An aspartate sat in a short loop between helices, at the heart of the site that this antibody Fv was designed to recognise. The target was an acyl-CoA dehydrogenase from Rhodospirillales, or possibly one domain of it. Every structure here was computed rather than measured, as was every verdict on whether an edit helped binding.

The target sequence was: MVGRSAVIRRQLTLAINAALGDETRYAAKLQAGGDFGAAKLAWAAIAEIRLALGSCASHDDDVYALHLGESLMDKRRDYLDLWDDPDGIGTSSFSRILDLVDSVT

The starting design was: VH: QVQLVQSGAEVKKPGSSVKVSCKASGYTFTDYHIHWVRQAPGQGLEWIGYIYPKIGYTEYNQNFKDKATITADESTNTAYMELSSLRSEDTAFYFCARMARDSHYWGQGTTVTVSS VL: DIQLTQSPSSLSASVGDRVTMSCKSSQSVIIPYTGNNYLAWYQQKPGKAPKLLIYWASNLASGVPSRFSGSGSGTDFTLTISSLQPEDIATYYCHQYDDPYTFGGGTKLEIK

Folding the sequences together gives this model.
Amino acid sequence: MVGRSAVIRRQLTLAINAALGDETRYAAKLQAGGDFGAAKLAWAAIAEIRLALGSCASHDDDVYALHLGESLMDKRRDYLDLWDDPDGIGTSSFSRILDLVDSVT
Amino acid sequence: QVQLVQSGAEVKKPGSSVKVSCKASGYTFTDYHIHWVRQAPGQGLEWIGYIYPKIGYTEYNQNFKDKATITADESTNTAYMELSSLRSEDTAFYFCARMARDSHYWGQGTTVTVSS
Amino acid sequence: DIQLTQSPSSLSASVGDRVTMSCKSSQSVIIPYTGNNYLAWYQQKPGKAPKLLIYWASNLASGVPSRFSGSGSGTDFTLTISSLQPEDIATYYCHQYDDPYTFGGGTKLEIK
Repeated sequence: MVGRSAVIRRQLTLAINAALGDETRYAAKLQAGGDFGAAKLAWAAIAEIRLALGSCASHDDDVYALHLGESLMDKRRDYLDLWDDPDGIGTSSFSRILDLVDSVT
Repeated sequence: QVQLVQSGAEVKKPGSSVKVSCKASGYTFTDYHIHWVRQAPGQGLEWIGYIYPKIGYTEYNQNFKDKATITADESTNTAYMELSSLRSEDTAFYFCARMARDSHYWGQGTTVTVSS
Repeated sequence: DIQLTQSPSSLSASVGDRVTMSCKSSQSVIIPYTGNNYLAWYQQKPGKAPKLLIYWASNLASGVPSRFSGSGSGTDFTLTISSLQPEDIATYYCHQYDDPYTFGGGTKLEIK
């Protein structure tokens, strides 16, 4: 029991960082390829996801995934209010990360 | 006017390293990727990698992951490419380039010669 | 990695001829969401840096003469010069920027 929450948090963090690496690579590809509008949407979503991660860093291991999920949902809502792209690249970035969080909650 | 100005020609011994600079002007340096491309004598173009200076993001050709290191200095608007463990097959003309959709700008190129 | 195969490797034609050359990719270069083909054509003259001719498979780059055109989608692409001029002597490269970046082997164009 003790340490299981820490193991789960570590595994989640590794999976999220790998997924963000993929999202960053895709955003960079869009920027380099000249799809500047799509790239801006992708970068904005990545930035909001990183802010959610940072805001949750100090939480205890046993509640980390719950608070991260709540923060990501709030950031996704703010993103949609600003960009209005519910089925677009940025929205899919949030969905991918939230699926990882949901897998351990 | 967009310009990319590269450092001068280099003659190196096998096993040494070289660092080529690419100074950008005429645009917002952090907004565009800087690519590195090489061309061995009489050969085609070979992409090495790029950096997106705004966030320091790099990508490399798999064949260069252990050979090249690409960096950028925002304070001087300069990108760098360092090649390590030089071999004779690294002798080539090396370009930096800003490749974005319909506006591509290339440096003048830097010859790196590796010989004993 | 996406491999690009250009054909022919060399080509000889007369001034005024219509010239075509092929580039085939090992997998589609269409970007999801935007639908753009991340394929470009470059012209390179000896001793010079490459010059962009075509981006997104069919879009003419700024300052490029209208005799140049690109066509194709997905995996099969063509560069066309509608009326060959003496200054078009060069090597032509296709280039994909989907995964991650590769160049074709080139087509060397000569005037008869």

Binder residues carry H: for the heavy chain or L: for the light chain, and target residues have no prefix. Numbering runs sequentially along each chain.

Our aspartate was D35, and in the starting model it took hydrogen bonds from L:T34, L:N36 and L:Y38 in CDR-L1. The heavy chain lay along the helix bearing R25, A28 and Q31, and also reached F36 and W43.

We begin with H:I55H and L:P32F. The isoleucine had rested against W43, and the proline's backbone had hydrogen-bonded to Y26. There was reason to expect weaker binding from this pair. The variant could not be placed reliably on the target, so the contacts offered no way to tell which edit mattered.

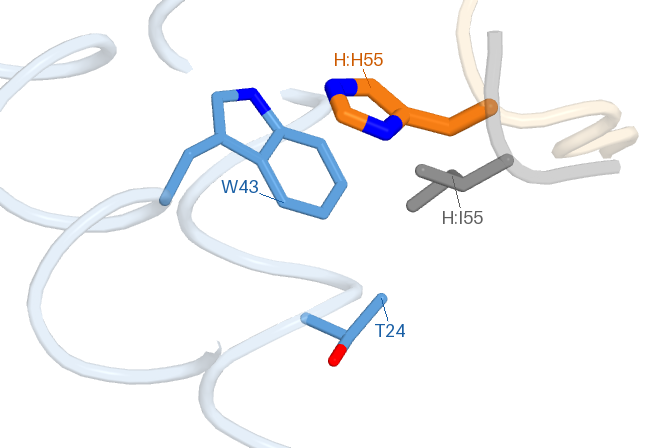
H:I55H is shown near T24 and W43, with the old side chain gray, the new one orange and target residues blue. Only one of the repeated predictions is pictured each time, with dashes for its possible hydrogen bonds; the text follows the consensus of the predictions, so the two can differ.

The second step, L:I31K, put a lysine where an isoleucine had leaned on Y26. With it, the binder was predicted to hold the target far less firmly. No dependable pose emerged, but a positive charge may have been unwelcome so near K29.

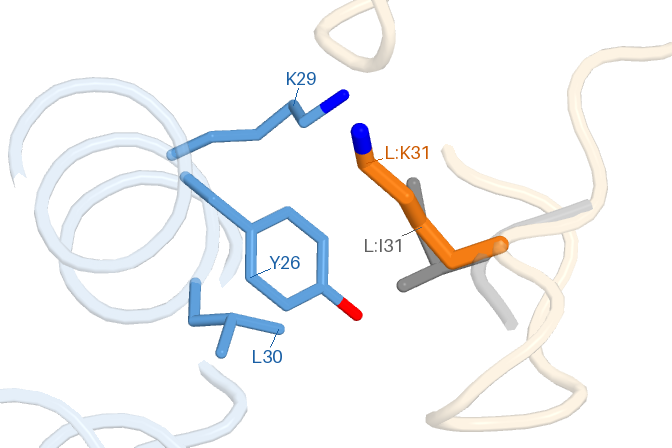
L:I31K is overlaid on the earlier pose beside Y26, K29 and L30.

Next came L:Y33W and L:D98E. The tyrosine had touched I89, while the aspartate had held K29 through a salt bridge and a backbone hydrogen bond. In the model, this looked like a worse binder than the starting design. Both edits added size while keeping similar chemistry, so crowding was possible, though the pose was too uncertain to show it.

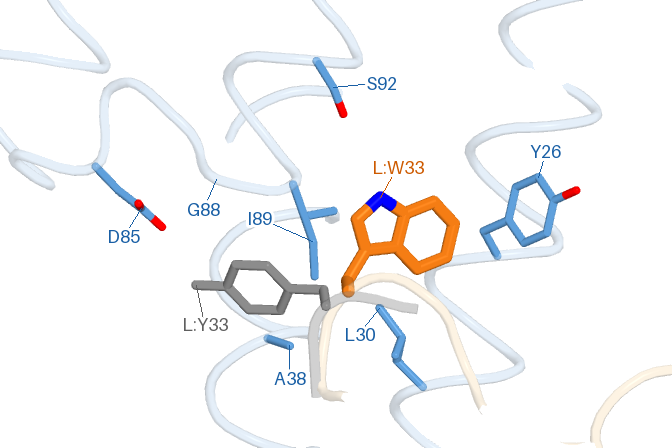
L:Y33W appears among target residues including Y26, L30, G88 and I89.

Step four exchanged tyrosines for acids, with H:Y50D and L:Y97E. The first had only grazed A28 and K29, and the second had lain against G33. Binding was expected to be about as strong as before. The new aspartate brushed A32, and the glutamate brushed K29, A32 and G33. Elsewhere, H:Y32 gained contact with F36, while H:H33 lost its hydrogen bond to the A28 backbone and H:E59 its packing against R25. Gains and losses may have roughly cancelled, and the edits were not kept.

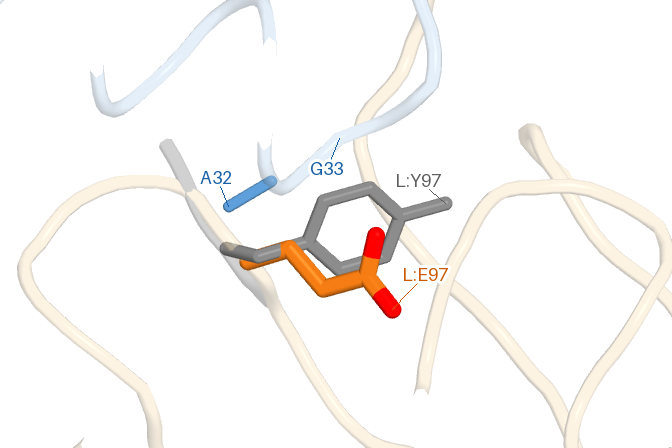
L:Y97E is shown beside A32 and G33.

Step five paired H:Y50E, at that same lightly engaged position, with L:Y38W. The light-chain tyrosine had packed against K29, G33 and D35 and hydrogen-bonded to D35. The modelled hold on the target became much weaker, with no trustworthy pose. Tryptophan is bulkier and has no hydroxyl, but this step could not separate its effect from the glutamate's.

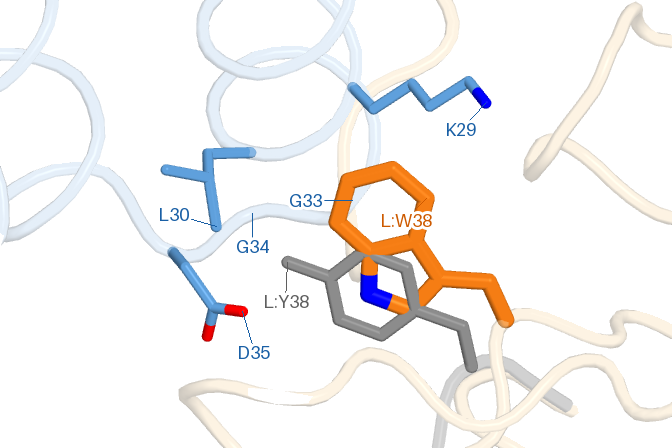
L:Y38W is shown with K29, L30, G33, G34 and D35.

The same tyrosines changed in step six, through H:Y50L and L:Y38G. Computationally, this variant looked like a far worse binder than the start, and its position on the target was unresolved. Glycine would have removed both the ring and the hydroxyl facing D35, a plausible cost, although the leucine may have contributed.

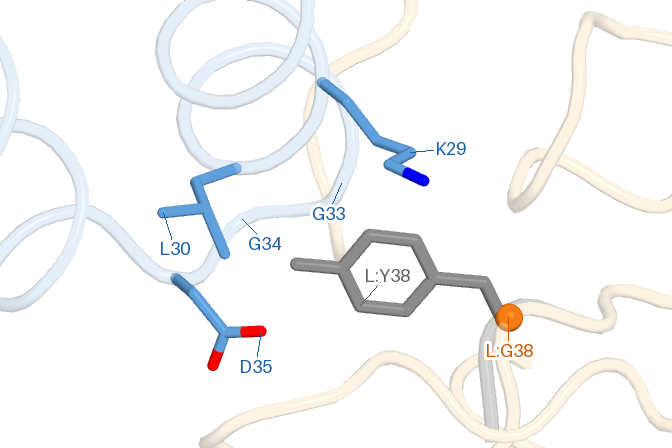
L:Y38G is overlaid on the earlier pose near K29, G33 and D35.

Step seven combined H:D31N with H:R101K. The aspartate's backbone had bonded to Q31, and the arginine, in CDR-H3, had lain against G34 and F36. The calculation gave reason to expect weaker binding. Without a reliable structure, the cost of these conservative edits went unexplained.

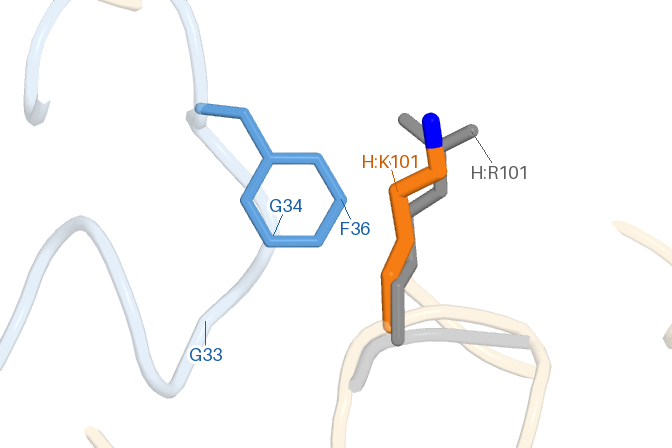
H:R101K is shown next to G33, G34 and F36.

In step eight, H:R101G alone removed that arginine side chain from G34 and F36. The binder was predicted to hold the target more firmly. Glycine made only glancing contact there, but H:Y32 now settled against F36. Perhaps the long, charged side chain had obstructed a better fit between those aromatic rings. This became the best design so far, and H:R101G was carried forward.

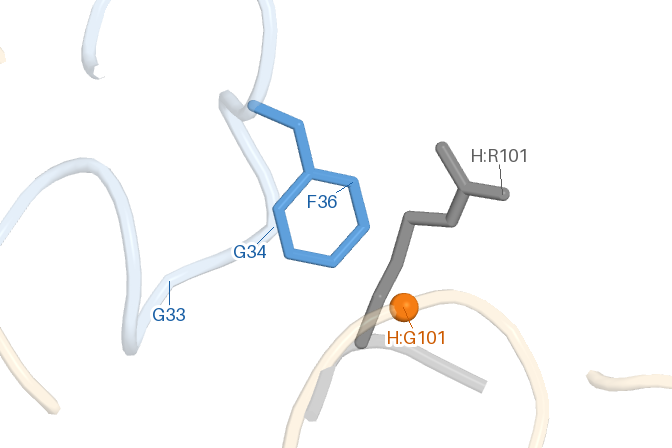
H:R101G is shown next to G33, G34 and F36.

On that background, H:Y57T replaced a tyrosine that had spread across T24, R25 and A28. The computed variant looked much worse than the best design so far, and it had no convincing pose. A short side chain branching close to the backbone may have been a poor match for this face of the helix.

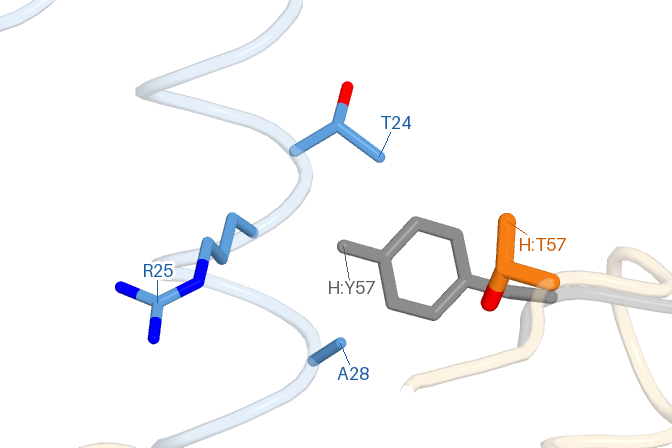
H:Y57T is overlaid on the earlier pose beside T24, R25 and A28.

Step ten made L:Y38W by itself, again replacing the tyrosine that met K29, G33 and D35. Binding was expected to be far weaker, and this time no second edit shared the responsibility. The pose was uncertain, but the likely lesson was that another aromatic ring could not reproduce tyrosine's fit and its hydroxyl bond to D35.

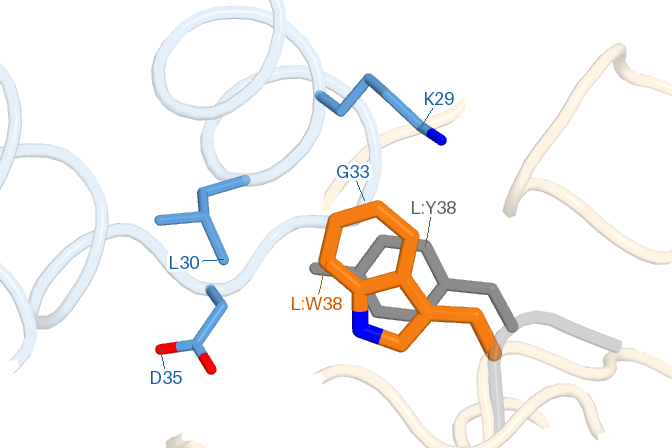
L:Y38W is shown with K29, L30, G33 and D35.

Step eleven joined H:D31N to L:N36K. The old residues had made hydrogen bonds, the first through its backbone to Q31 and the second to D35. In the prediction, the binder held on less firmly. The Q31 bond survived, and the lysine packed against D35 and formed a salt bridge, but L:T34 lost both its bond and its packing there. The new charge pair may have cost more in neighbouring contacts than it supplied, though H:D31N was never tested alone.

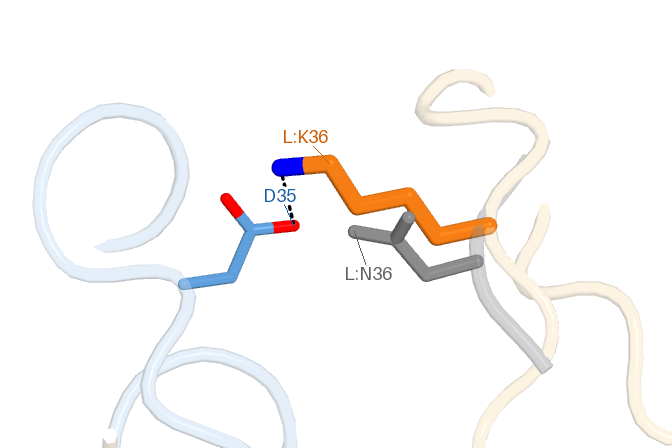
L:N36K is shown beside D35.

Then L:Y101R changed a CDR-L3 tyrosine that had only skimmed A32 and G33. The modelled variant looked like a worse binder than the best design so far. Arginine formed a hydrogen bond to the A32 backbone, while L:D98 lost its backbone bond to K29. That trade, perhaps along with extra positive charge near K29, seemed unfavourable.

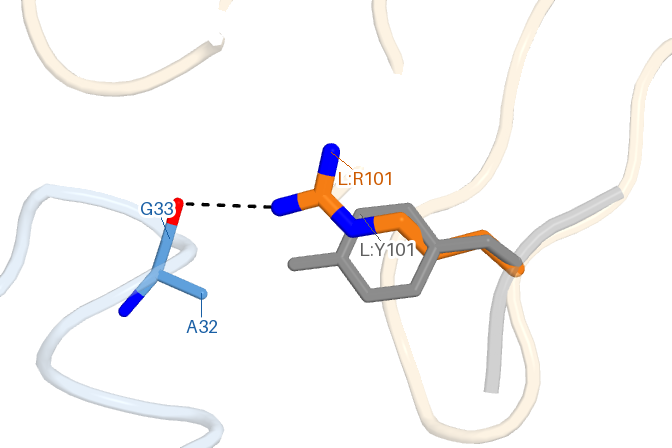
L:Y101R is shown by A32 and G33, with the old binder overlaid on the new pose.

Step thirteen was L:Y38D, putting a small acid in place of the ring against K29, G33 and D35. There was reason to expect much weaker binding. No pose could be trusted, but aspartate would probably have given up the packing and faced D35 with a like charge.

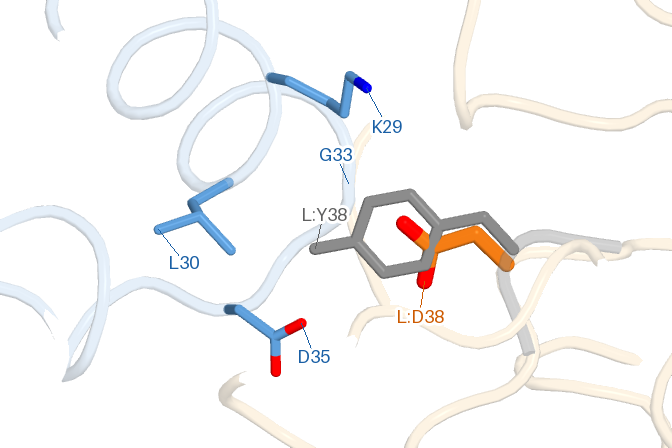
L:Y38D is overlaid on the earlier pose near K29, L30, G33 and D35.

Step fourteen brought H:Y57L and L:D98F, replacing the tyrosine on T24, R25 and A28 and the aspartate that paired with K29. With these edits, the predicted hold on the target was firmer. Leucine only brushed R25 and A28, and phenylalanine kept the backbone bond to K29 without the salt bridge. Meanwhile L:I31 gained packing against K29 and L:Y33 against D87, as H:Y52 lost it at W43 and H:E59 at R25. The interface may have settled towards the light chain, though neither edit could be credited alone. Both were carried forward.

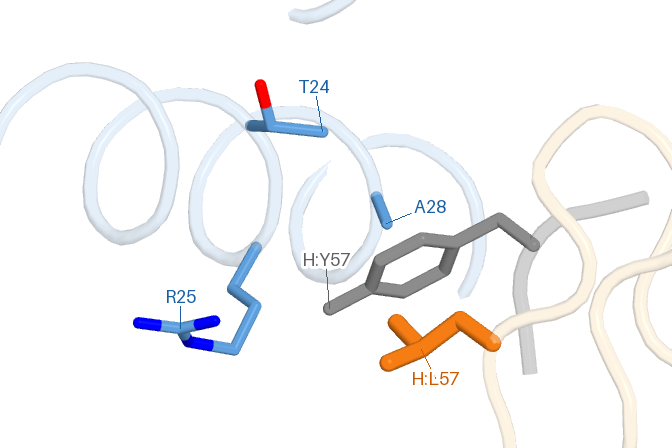
H:Y57L is shown beside T24, R25 and A28.

Next were H:Y52F and L:T34Y. The tyrosine had touched Q31, and the threonine had packed against D35 and hydrogen-bonded to it. By calculation, this looked like a far worse binder than the best design so far. Phenylalanine touched Q31 and W43, while the new tyrosine lay against L30, A38 and I89 instead of D35. L:Y33 also lost its packing on D87 and G88. The added hydrophobic contact apparently did not repay those losses, although the effects of the edits were not separated.

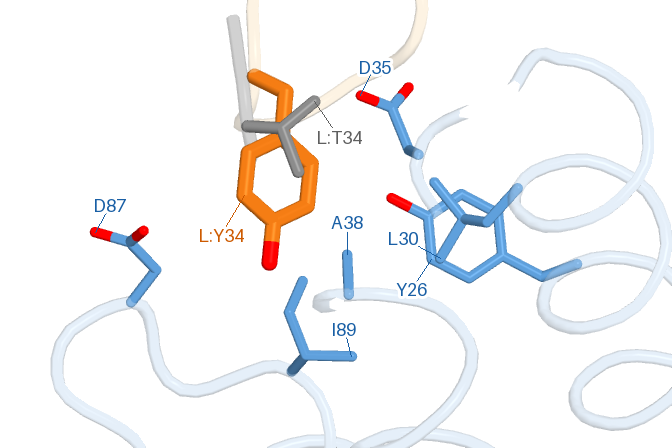
L:T34Y appears among target residues including L30, D35, A38 and I89.

Step sixteen made H:I55V, at the contact with W43, and H:G101D, where glycine had scarcely met G34 and F36. Binding was expected to weaken. Valine touched T24 and W43, aspartate touched F36, and H:Y52 and L:I31 gained contact with W43 and L30 respectively. However, H:A100 no longer packed against F36, nor L:Y33 against G88. One possible reading was that a charged group made a poorer neighbour for F36 than alanine had.

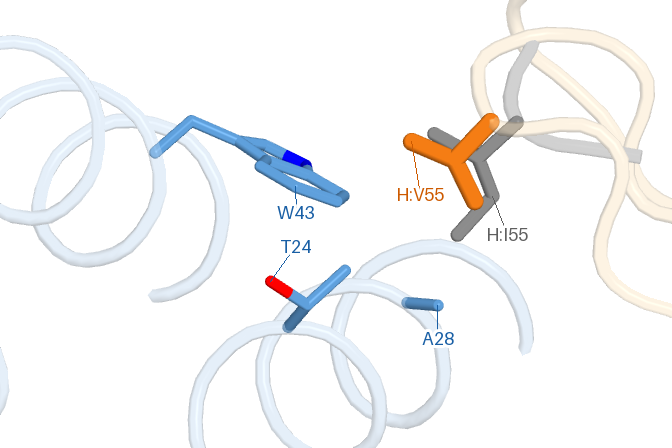
H:I55V is shown with T24, A28 and W43.

Step seventeen combined H:L57I with L:Y38L. The leucine had lightly touched R25 and A28, and the tyrosine had covered G33 and bonded to D35. The binder was predicted to hold far less firmly, and no clear pose was found. Losing the tyrosine fitted the earlier pattern, but isoleucine also shared its branching with the threonine of step nine, so either edit could have hurt.

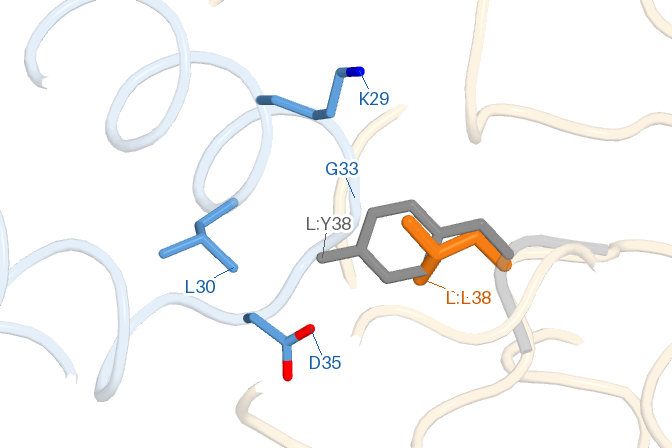
L:Y38L is overlaid on the earlier pose near K29, L30, G33 and D35.

Step eighteen made L:I31E and L:N36H. The isoleucine had rested on Y26 and K29, and the asparagine had bonded to D35. In the model, this looked like a better binder than the best design so far. Histidine preserved the D35 bond, while glutamate hydrogen-bonded to Y26 and packed against Y26 and L30. L:F98 gained packing on K29, and L:P32 lost its backbone bond to Y26. The new contacts may have outweighed that loss and the glutamate's closeness to the like charge of D35. The edits were kept together, their separate shares unknown.

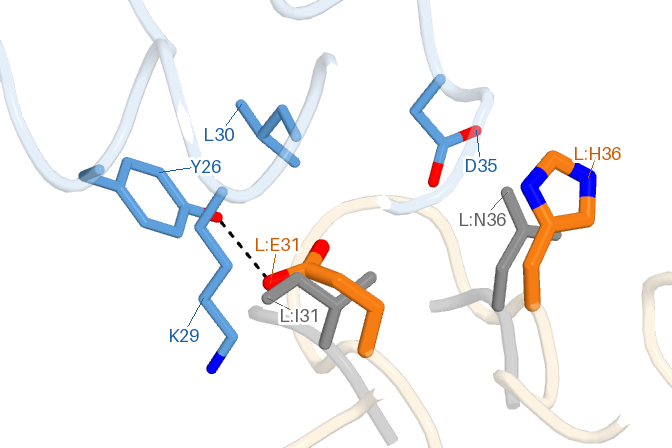
L:I31E and L:N36H are shown with Y26, K29, L30 and D35.

That gave the best design overall, carrying H:Y57L, H:R101G, L:I31E, L:N36H and L:D98F. It was predicted to bind far better than the start, with moderate confidence in the modelled interface.

Its sequence was: VH: QVQLVQSGAEVKKPGSSVKVSCKASGYTFTDYHIHWVRQAPGQGLEWIGYIYPKIGLTEYNQNFKDKATITADESTNTAYMELSSLRSEDTAFYFCARMAGDSHYWGQGTTVTVSS VL: DIQLTQSPSSLSASVGDRVTMSCKSSQSVIEPYTGHNYLAWYQQKPGKAPKLLIYWASNLASGVPSRFSGSGSGTDFTLTISSLQPEDIATYYCHQYFDPYTFGGGTKLEIK

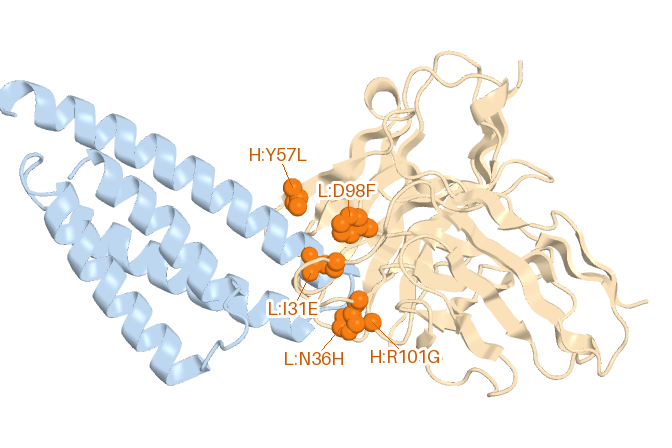
The whole final complex is shown with the target pale blue, the binder pale orange and the side chains that differ from the start as orange spheres.

So what did this target want from a binder? Around D35, the predictions favoured well-fitted hydrogen-bond donors: L:Y38, L:T34, and histidine or asparagine at L:36. Beside them, L:W56 and L:Y97 lay against the stretch from G33 to D35, and L:Y33 engaged D87, G88 and I89. On the heavy side, H:D31, H:H33 and H:Y52 held the helix around Q31, while glycine at H:101 seemed to leave F36 to H:Y32 and H:A100. Leucine at H:57 by R25 with phenylalanine at L:98 by K29 was favoured as a pair, as was glutamate at L:31 by Y26 with histidine at L:36.

Above all, the predictions argued against replacing L:Y38, since every variant lacking it fared far worse. They also disfavoured lysine at L:31, threonine at H:57 and arginine at L:101, and, less certainly, a bulky ring at L:34 or a charged side chain at H:101. Where new contacts came at the expense of those already around D35, the predictions favoured keeping the old ones.